The target was the bacterial Co2+/Mg2+ efflux protein ApaG.

Target sequence: MVRIQVFPEYIPEQSSPEVSRFSFTYRVIITNLGMAKVKLLSRHWLIINAEGDQERVDGPGVVGYTPELEAGESFEYSSHCPINTNWGTMEGSYTMMREDGSKFEANIERFYLVSDEVLA

Starting minibinder sequence: NLEELLKKVIEEAKLIEEKLVTPNEQVEPLKEIWKEKNKELYDDDDDDDDDEEKKEKYKKFQKNLAKSKKNFIEHQSKKLLKLIEELLQ

Folding the sequences together gives this model.
Amino acid sequence: MVRIQVFPEYIPEQSSPEVSRFSFTYRVIITNLGMAKVKLLSRHWLIINAEGDQERVDGPGVVGYTPELEAGESFEYSSHCPINTNWGTMEGSYTMMREDGSKFEANIERFYLVSDEVLA
Amino acid sequence: NLEELLKKVIEEAKLIEEKLVTPNEQVEPLKEIWKEKNKELYDDDDDDDDDEEKKEKYKKFQKNLAKSKKNFIEHQSKKLLKLIEELLQ
Repeated sequence: MVRIQVFPEYIPEQSSPEVSRFSFTYRVIITNLGMAKVKLLSRHWLIINAEGDQERVDGPGVVGYTPELEAGESFEYSSHCPINTNWGTMEGSYTMMREDGSKFEANIERFYLVSDEVLA
Repeated sequence: NLEELLKKVIEEAKLIEEKLVTPNEQVEPLKEIWKEKNKELYDDDDDDDDDEEKKEKYKKFQKNLAKSKKNFIEHQSKKLLKLIEELLQ
């Protein structure tokens, strides 16, 4: 049982709306709420812009780590996501491994990347 | 091979139709995000002098949402037309 919390933020100084470049960071907190150790093996993202175009990002680990989480332990990281529309969404999963080698997907609920010009 | 072509066009058209119905569902959470970002304007309940500013900001937000829905439809329609043109060549 893994809890995933995501905190996205628009980064105006890395964005150029006049050329359709919108940059975001997202901070992720992954907490092992289970009783047994788990290991994060890979990440799987679906990124959808405001025009409905999709991009998938799949890769090993997160920010160069494959963290192992004891019961109750958390791992926190930040990354960034550029999109070519002034808002979009991300969703996906982490592939996790239990001590016995079995795998499961920890779901990441859809969250919104929203620039200042959409919210102003 | 015409049958395979028609199946592909029909499948893509169904995906676009689904996306046309879906845009309202995708933009509804944006309204809540906008309200949270602007909650200081709404939580200051003692001054009606801000009502015109609140109305203007909300109208701008509504225009941005309407433009986003329009752009979605136009973009997806152009993609379908491009696919059809390529298949007819």

All structures and binding outcomes described here were predicted by computation, and none was measured in an assay.

In simulations of the complex, the first trial's variant, N38H, was predicted to bind more favorably than the starting design. On the binder's first helix, N38 had only grazed target L119, whereas histidine hydrogen-bonded to its backbone. Binder W34 shifted its own hydrogen bond from the backbone of L119 to that of target A120, so the gain may have reflected a fuller grip on the target's C-terminal end. This variant became the incumbent.

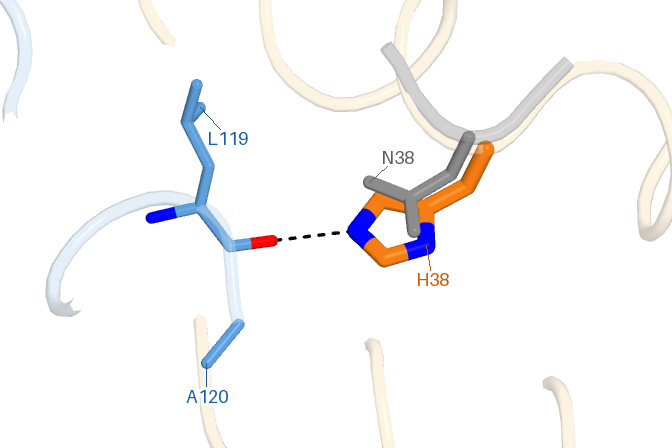
N38H is shown near target L119 and A120, with the old side chain gray, the new one orange and target residues blue. Throughout, dashed lines are the polar contacts of just the one model drawn; some don't hold up in repeat predictions, and the text doesn't count them.

Trial 2 combined L30W and S68M, and the complex was predicted to be far less tight than the incumbent's. Binder L30 had nestled against target W87, Y112 and V114, while S68, on the second helix, had hydrogen-bonded to W87. The variant could not be placed reliably. Crowding and loss of the serine hydroxyl were both plausible causes.

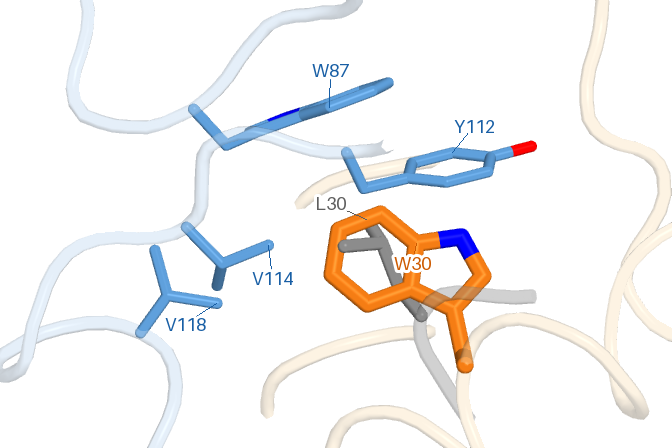
L30W is shown with target W87, Y112, V114 and V118.

With Q26N, in trial 3, predicted binding was comparable, and the incumbent stayed. The backbone hydrogen bond from binder Q26 to target Y112 disappeared, and the shorter asparagine only brushed target W87. Binder V27 lost its contact with W87 while binder F61 settled against target V118, possibly in compensation.

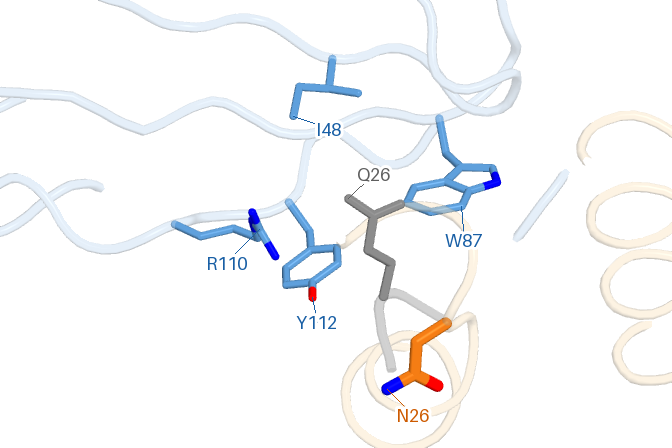
Q26N is shown with target I48, W87, R110 and Y112.

Once P29T was introduced in trial 4, the modelled binder bound about as before, and the change was set aside. Threonine lay against target Y112, as proline had. Binder Q26 exchanged its backbone hydrogen bond to Y112 for packing, and binder V27 left target W87. Binder K37 gained a salt bridge to target D116, and binder F61 met target V118, so gains and losses apparently balanced.

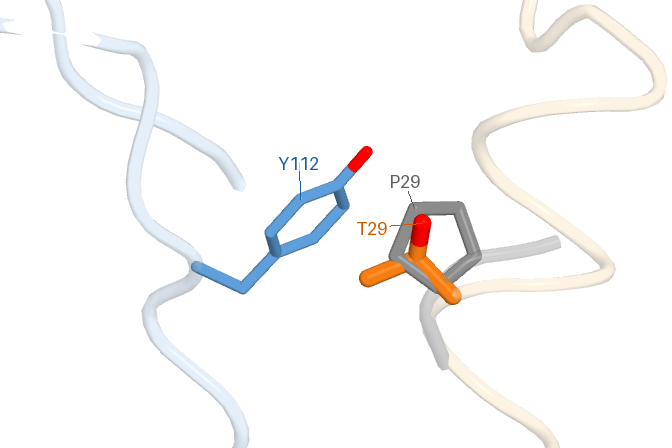
P29T is shown with target Y112.

After L30F and H38L, in trial 5, the binder was predicted to hold the target far more loosely than the incumbent did. No dependable pose emerged. Phenylalanine may have been too bulky for the leucine's place against target W87, Y112 and V114, and the side chain of binder L38 could not hydrogen-bond to target L119. The effects were not separated.

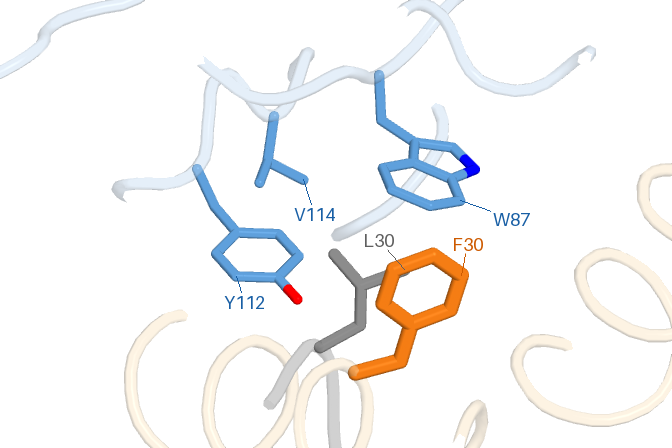
L30F is shown with target W87, Y112 and V114, with the variant laid onto the earlier design's pose.

Swapping in L30R and K37L in trial 6 gave a far weaker predicted binder, with no well-defined position on the target. Binder K37 had made only marginal contact with target L119, whereas L30 had occupied the hydrophobic patch of W87, Y112 and V114. A charge there seemed the likelier problem, although neither change was tested alone.

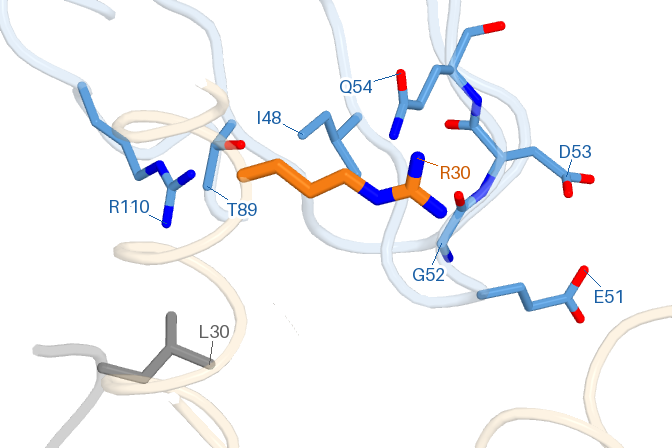
L30R is shown with target residues including I48, D53, T89 and R110, with the variant laid onto the earlier design's pose.

In the simulations of trial 7, the N64K variant was predicted to bind more favorably than the incumbent. On the second helix, N64 had scarcely reached target E117. Lysine hydrogen-bonded to that residue's backbone and rested against target V118, and binder W34 regained its bond to the target L119 backbone. A long aliphatic chain ending in a donor probably suited this mix of nonpolar surface and backbone carbonyls. N64K was carried forward with N38H.

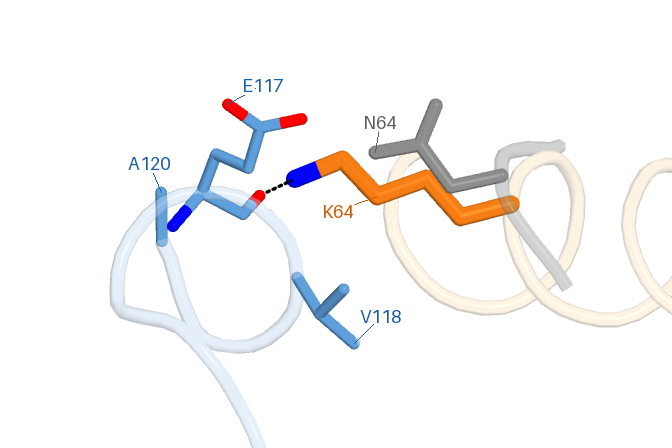
N64K is shown with target E117, V118 and A120.

The complex of the H75Y variant, in trial 8, was computed to be far less tight than the incumbent's. On the second helix, H75 had lain against target E51 and D53 and hydrogen-bonded to D53. The variant gave no trustworthy pose, but the longer tyrosine may have been unable to reproduce that geometry.

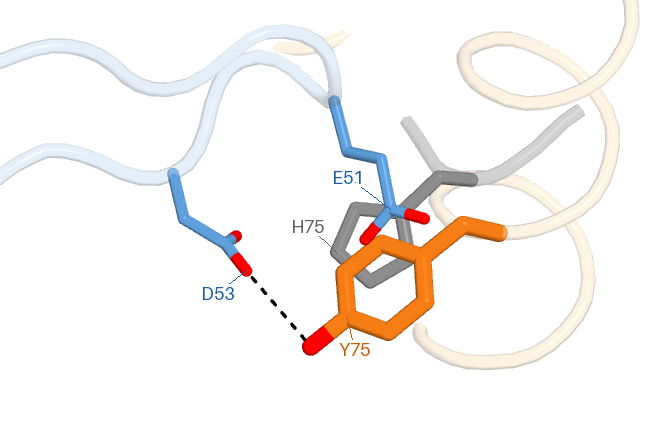
H75Y is shown with target E51 and D53.

When K19E and V27T were made in trial 9, expected binding was comparable, and neither was kept. Binder K19 had skimmed target Q54, and glutamate found no lasting contact. Threonine leaned on target W87 as valine had, consistent with their similar branched shapes.

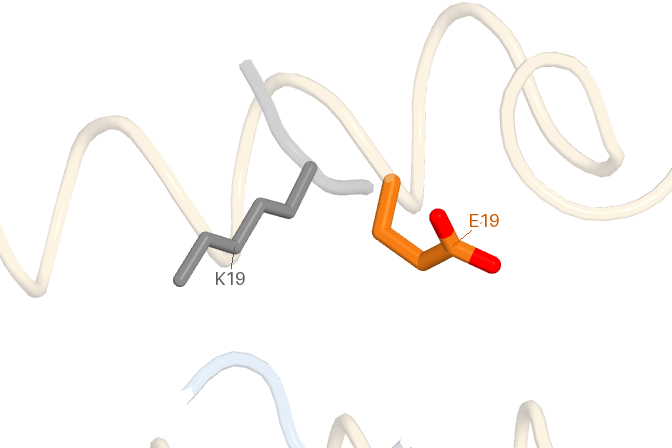
K19E is shown with the old binder laid onto the new pose and no target residue close enough to draw.

With E25R in place in trial 10, the binder was predicted to bind as before, and the incumbent stood. Binder E25 had hydrogen-bonded through its backbone to target Y112, which arginine only grazed, and binder Q26 lost its packing against target W87. The contacts did not explain why these losses were tolerated.

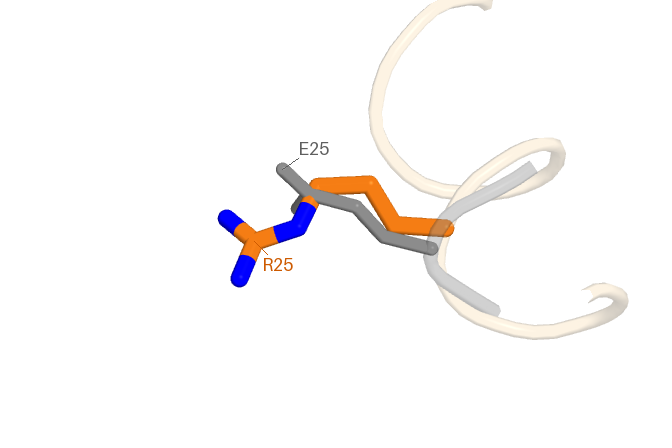
E25R is shown with no target residue close enough to draw.

After S68R, in trial 11, the modelled binder held the target far more loosely than the incumbent did. The small serine had hydrogen-bonded to target W87, and with arginine the binding arrangement became uncertain. Limited room beside W87 would account for this, and would also fit the earlier variant containing S68M.

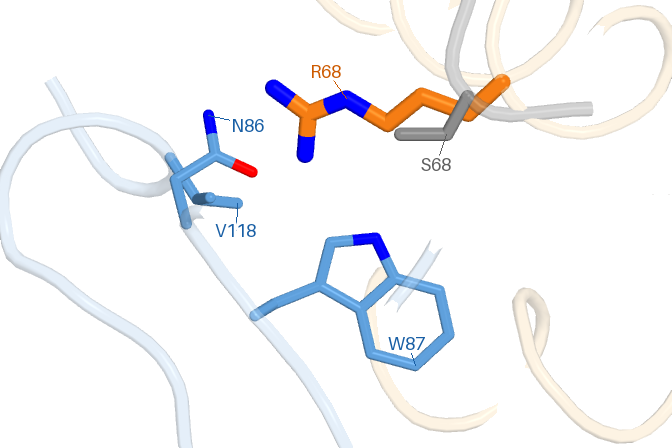
S68R is shown with target N86, W87 and V118.

Swapping in L15I in trial 12 left predicted binding much like the incumbent's, and the change was not retained. Binder L15 had made glancing contact with target Q54, and isoleucine made none that persisted, suggesting a peripheral position on the first helix.

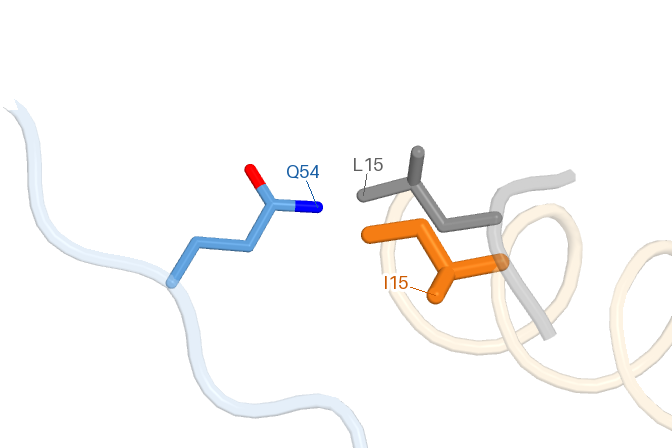
L15I is shown with target Q54.

In simulations, the variant of trial 13, Q26D with H75Y, was predicted to bind far less favorably than the incumbent. Binder Q26 had packed against target W87 and made a backbone hydrogen bond to Y112, while binder H75 had engaged target E51 and D53. The new contacts could not be assigned. Because H75Y alone had caused a large drop, the effect of Q26D remained unknown.

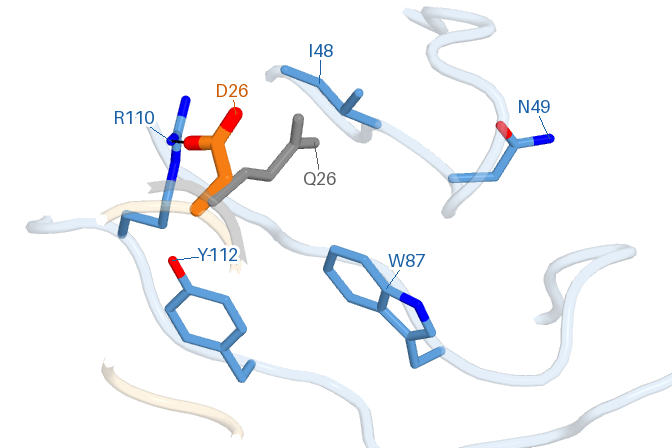
Q26D is shown with target I48, N49, W87, R110 and Y112.

Trial 14 introduced L30Y, and the predicted complex was far less tight than the incumbent's. Tyrosine still contacted target W87, Y112 and V114, and binder Q26 gained a hydrogen bond to Y112. However, binder Q26 and V27 lost their packing against W87, as did binder H75 against target D53. The larger ring may have wedged the surfaces apart, in keeping with the poor outcome of every variant that enlarged L30.

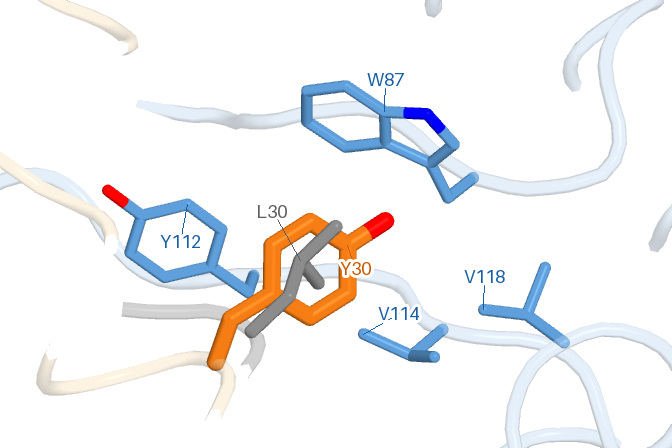
L30Y is shown with target W87, Y112, V114 and V118.

With E25T and F72Y, in trial 15, binding was predicted to be comparable, and the incumbent was unchanged. Binder T25 preserved the backbone hydrogen bond to target Y112. On the second helix, Y72 covered target E51 and G52 as phenylalanine had, with no evident role for its added hydroxyl.

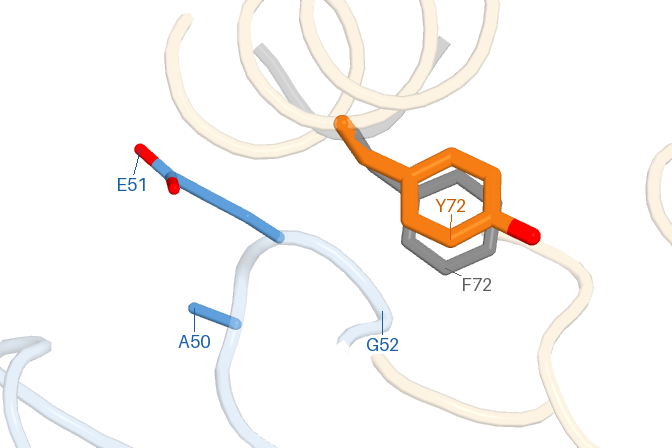
F72Y is shown with target A50, E51 and G52.

Once H75S was made in trial 16, the binder was predicted to bind more loosely than the incumbent. Serine still touched target E51 but lost both the packing and the hydrogen bond with D53, and binder Q26 came away from target W87. Serine was probably too short to span the acidic pair, although it cost less than tyrosine had.

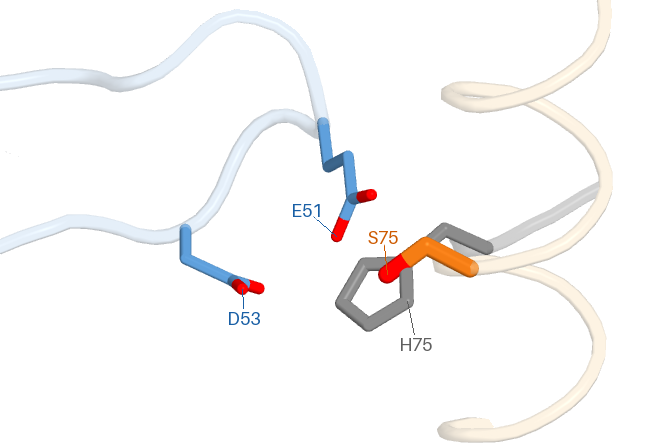
H75S is shown with target E51 and D53.

After P23F and P29T, in trial 17, the binder was predicted to hold the target far more tightly than the incumbent did. On the first helix, P23 had lacked a stable contact, whereas phenylalanine packed against target W87. Binder T29 kept proline's contact with target Y112 and added a hydrogen bond to it. Binder Q26 lost its backbone bond to Y112 but met target T89 and R110, hydrogen-bonding to T89. Binder V27 and Q76 gave up packing against target W87 and G52, respectively. P29T had been neutral in an earlier incumbent, which suggested a role for the new aromatic contact or for cooperation between the changes, but P23F was never tested alone. Both were kept.

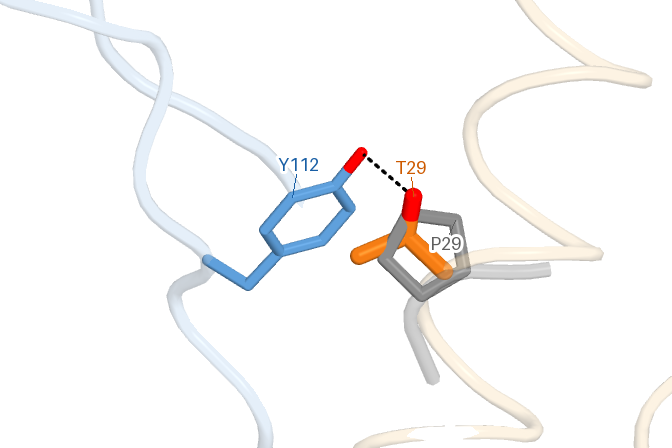
P29T is shown with target Y112.

The best design overall carried P23F, P29T, N38H and N64K. It had a confidently modelled interface and was predicted to bind far better than the starting design.

Final sequence: NLEELLKKVIEEAKLIEEKLVTFNEQVETLKEIWKEKHKELYDDDDDDDDDEEKKEKYKKFQKKLAKSKKNFIEHQSKKLLKLIEELLQ

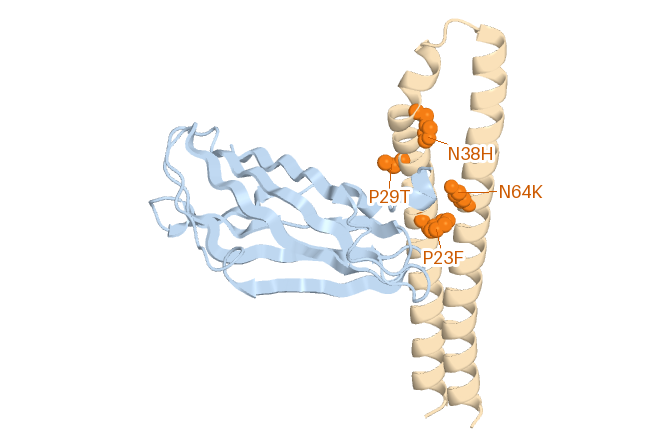
The final complex is shown with the target pale blue, the binder pale orange and the side chains that differ from the start as orange spheres.

Taken together, the predictions favored a binder that covered target W87, Y112 and V114 without crowding them: leucine at position 30, a small hydrogen-bonding serine at 68, and an aromatic F23 paired with a hydroxyl-bearing T29, with Q26 reaching target T89. At the target's C-terminal end, they favored side chains able to hydrogen-bond to the backbone, H38 for L119 and K64 for E117, alongside packing from binder I33, W34 and K37. At target E51 to D53, they favored histidine at binder position 75 and accepted phenylalanine or tyrosine at 72, while binder K79 supplied a salt bridge to D53. The substitutions tried at binder positions 15, 19, 25 and 27 made little difference. The predictions disfavored variants with aromatic or charged residues at 30, long side chains at 68, or tyrosine or serine at 75.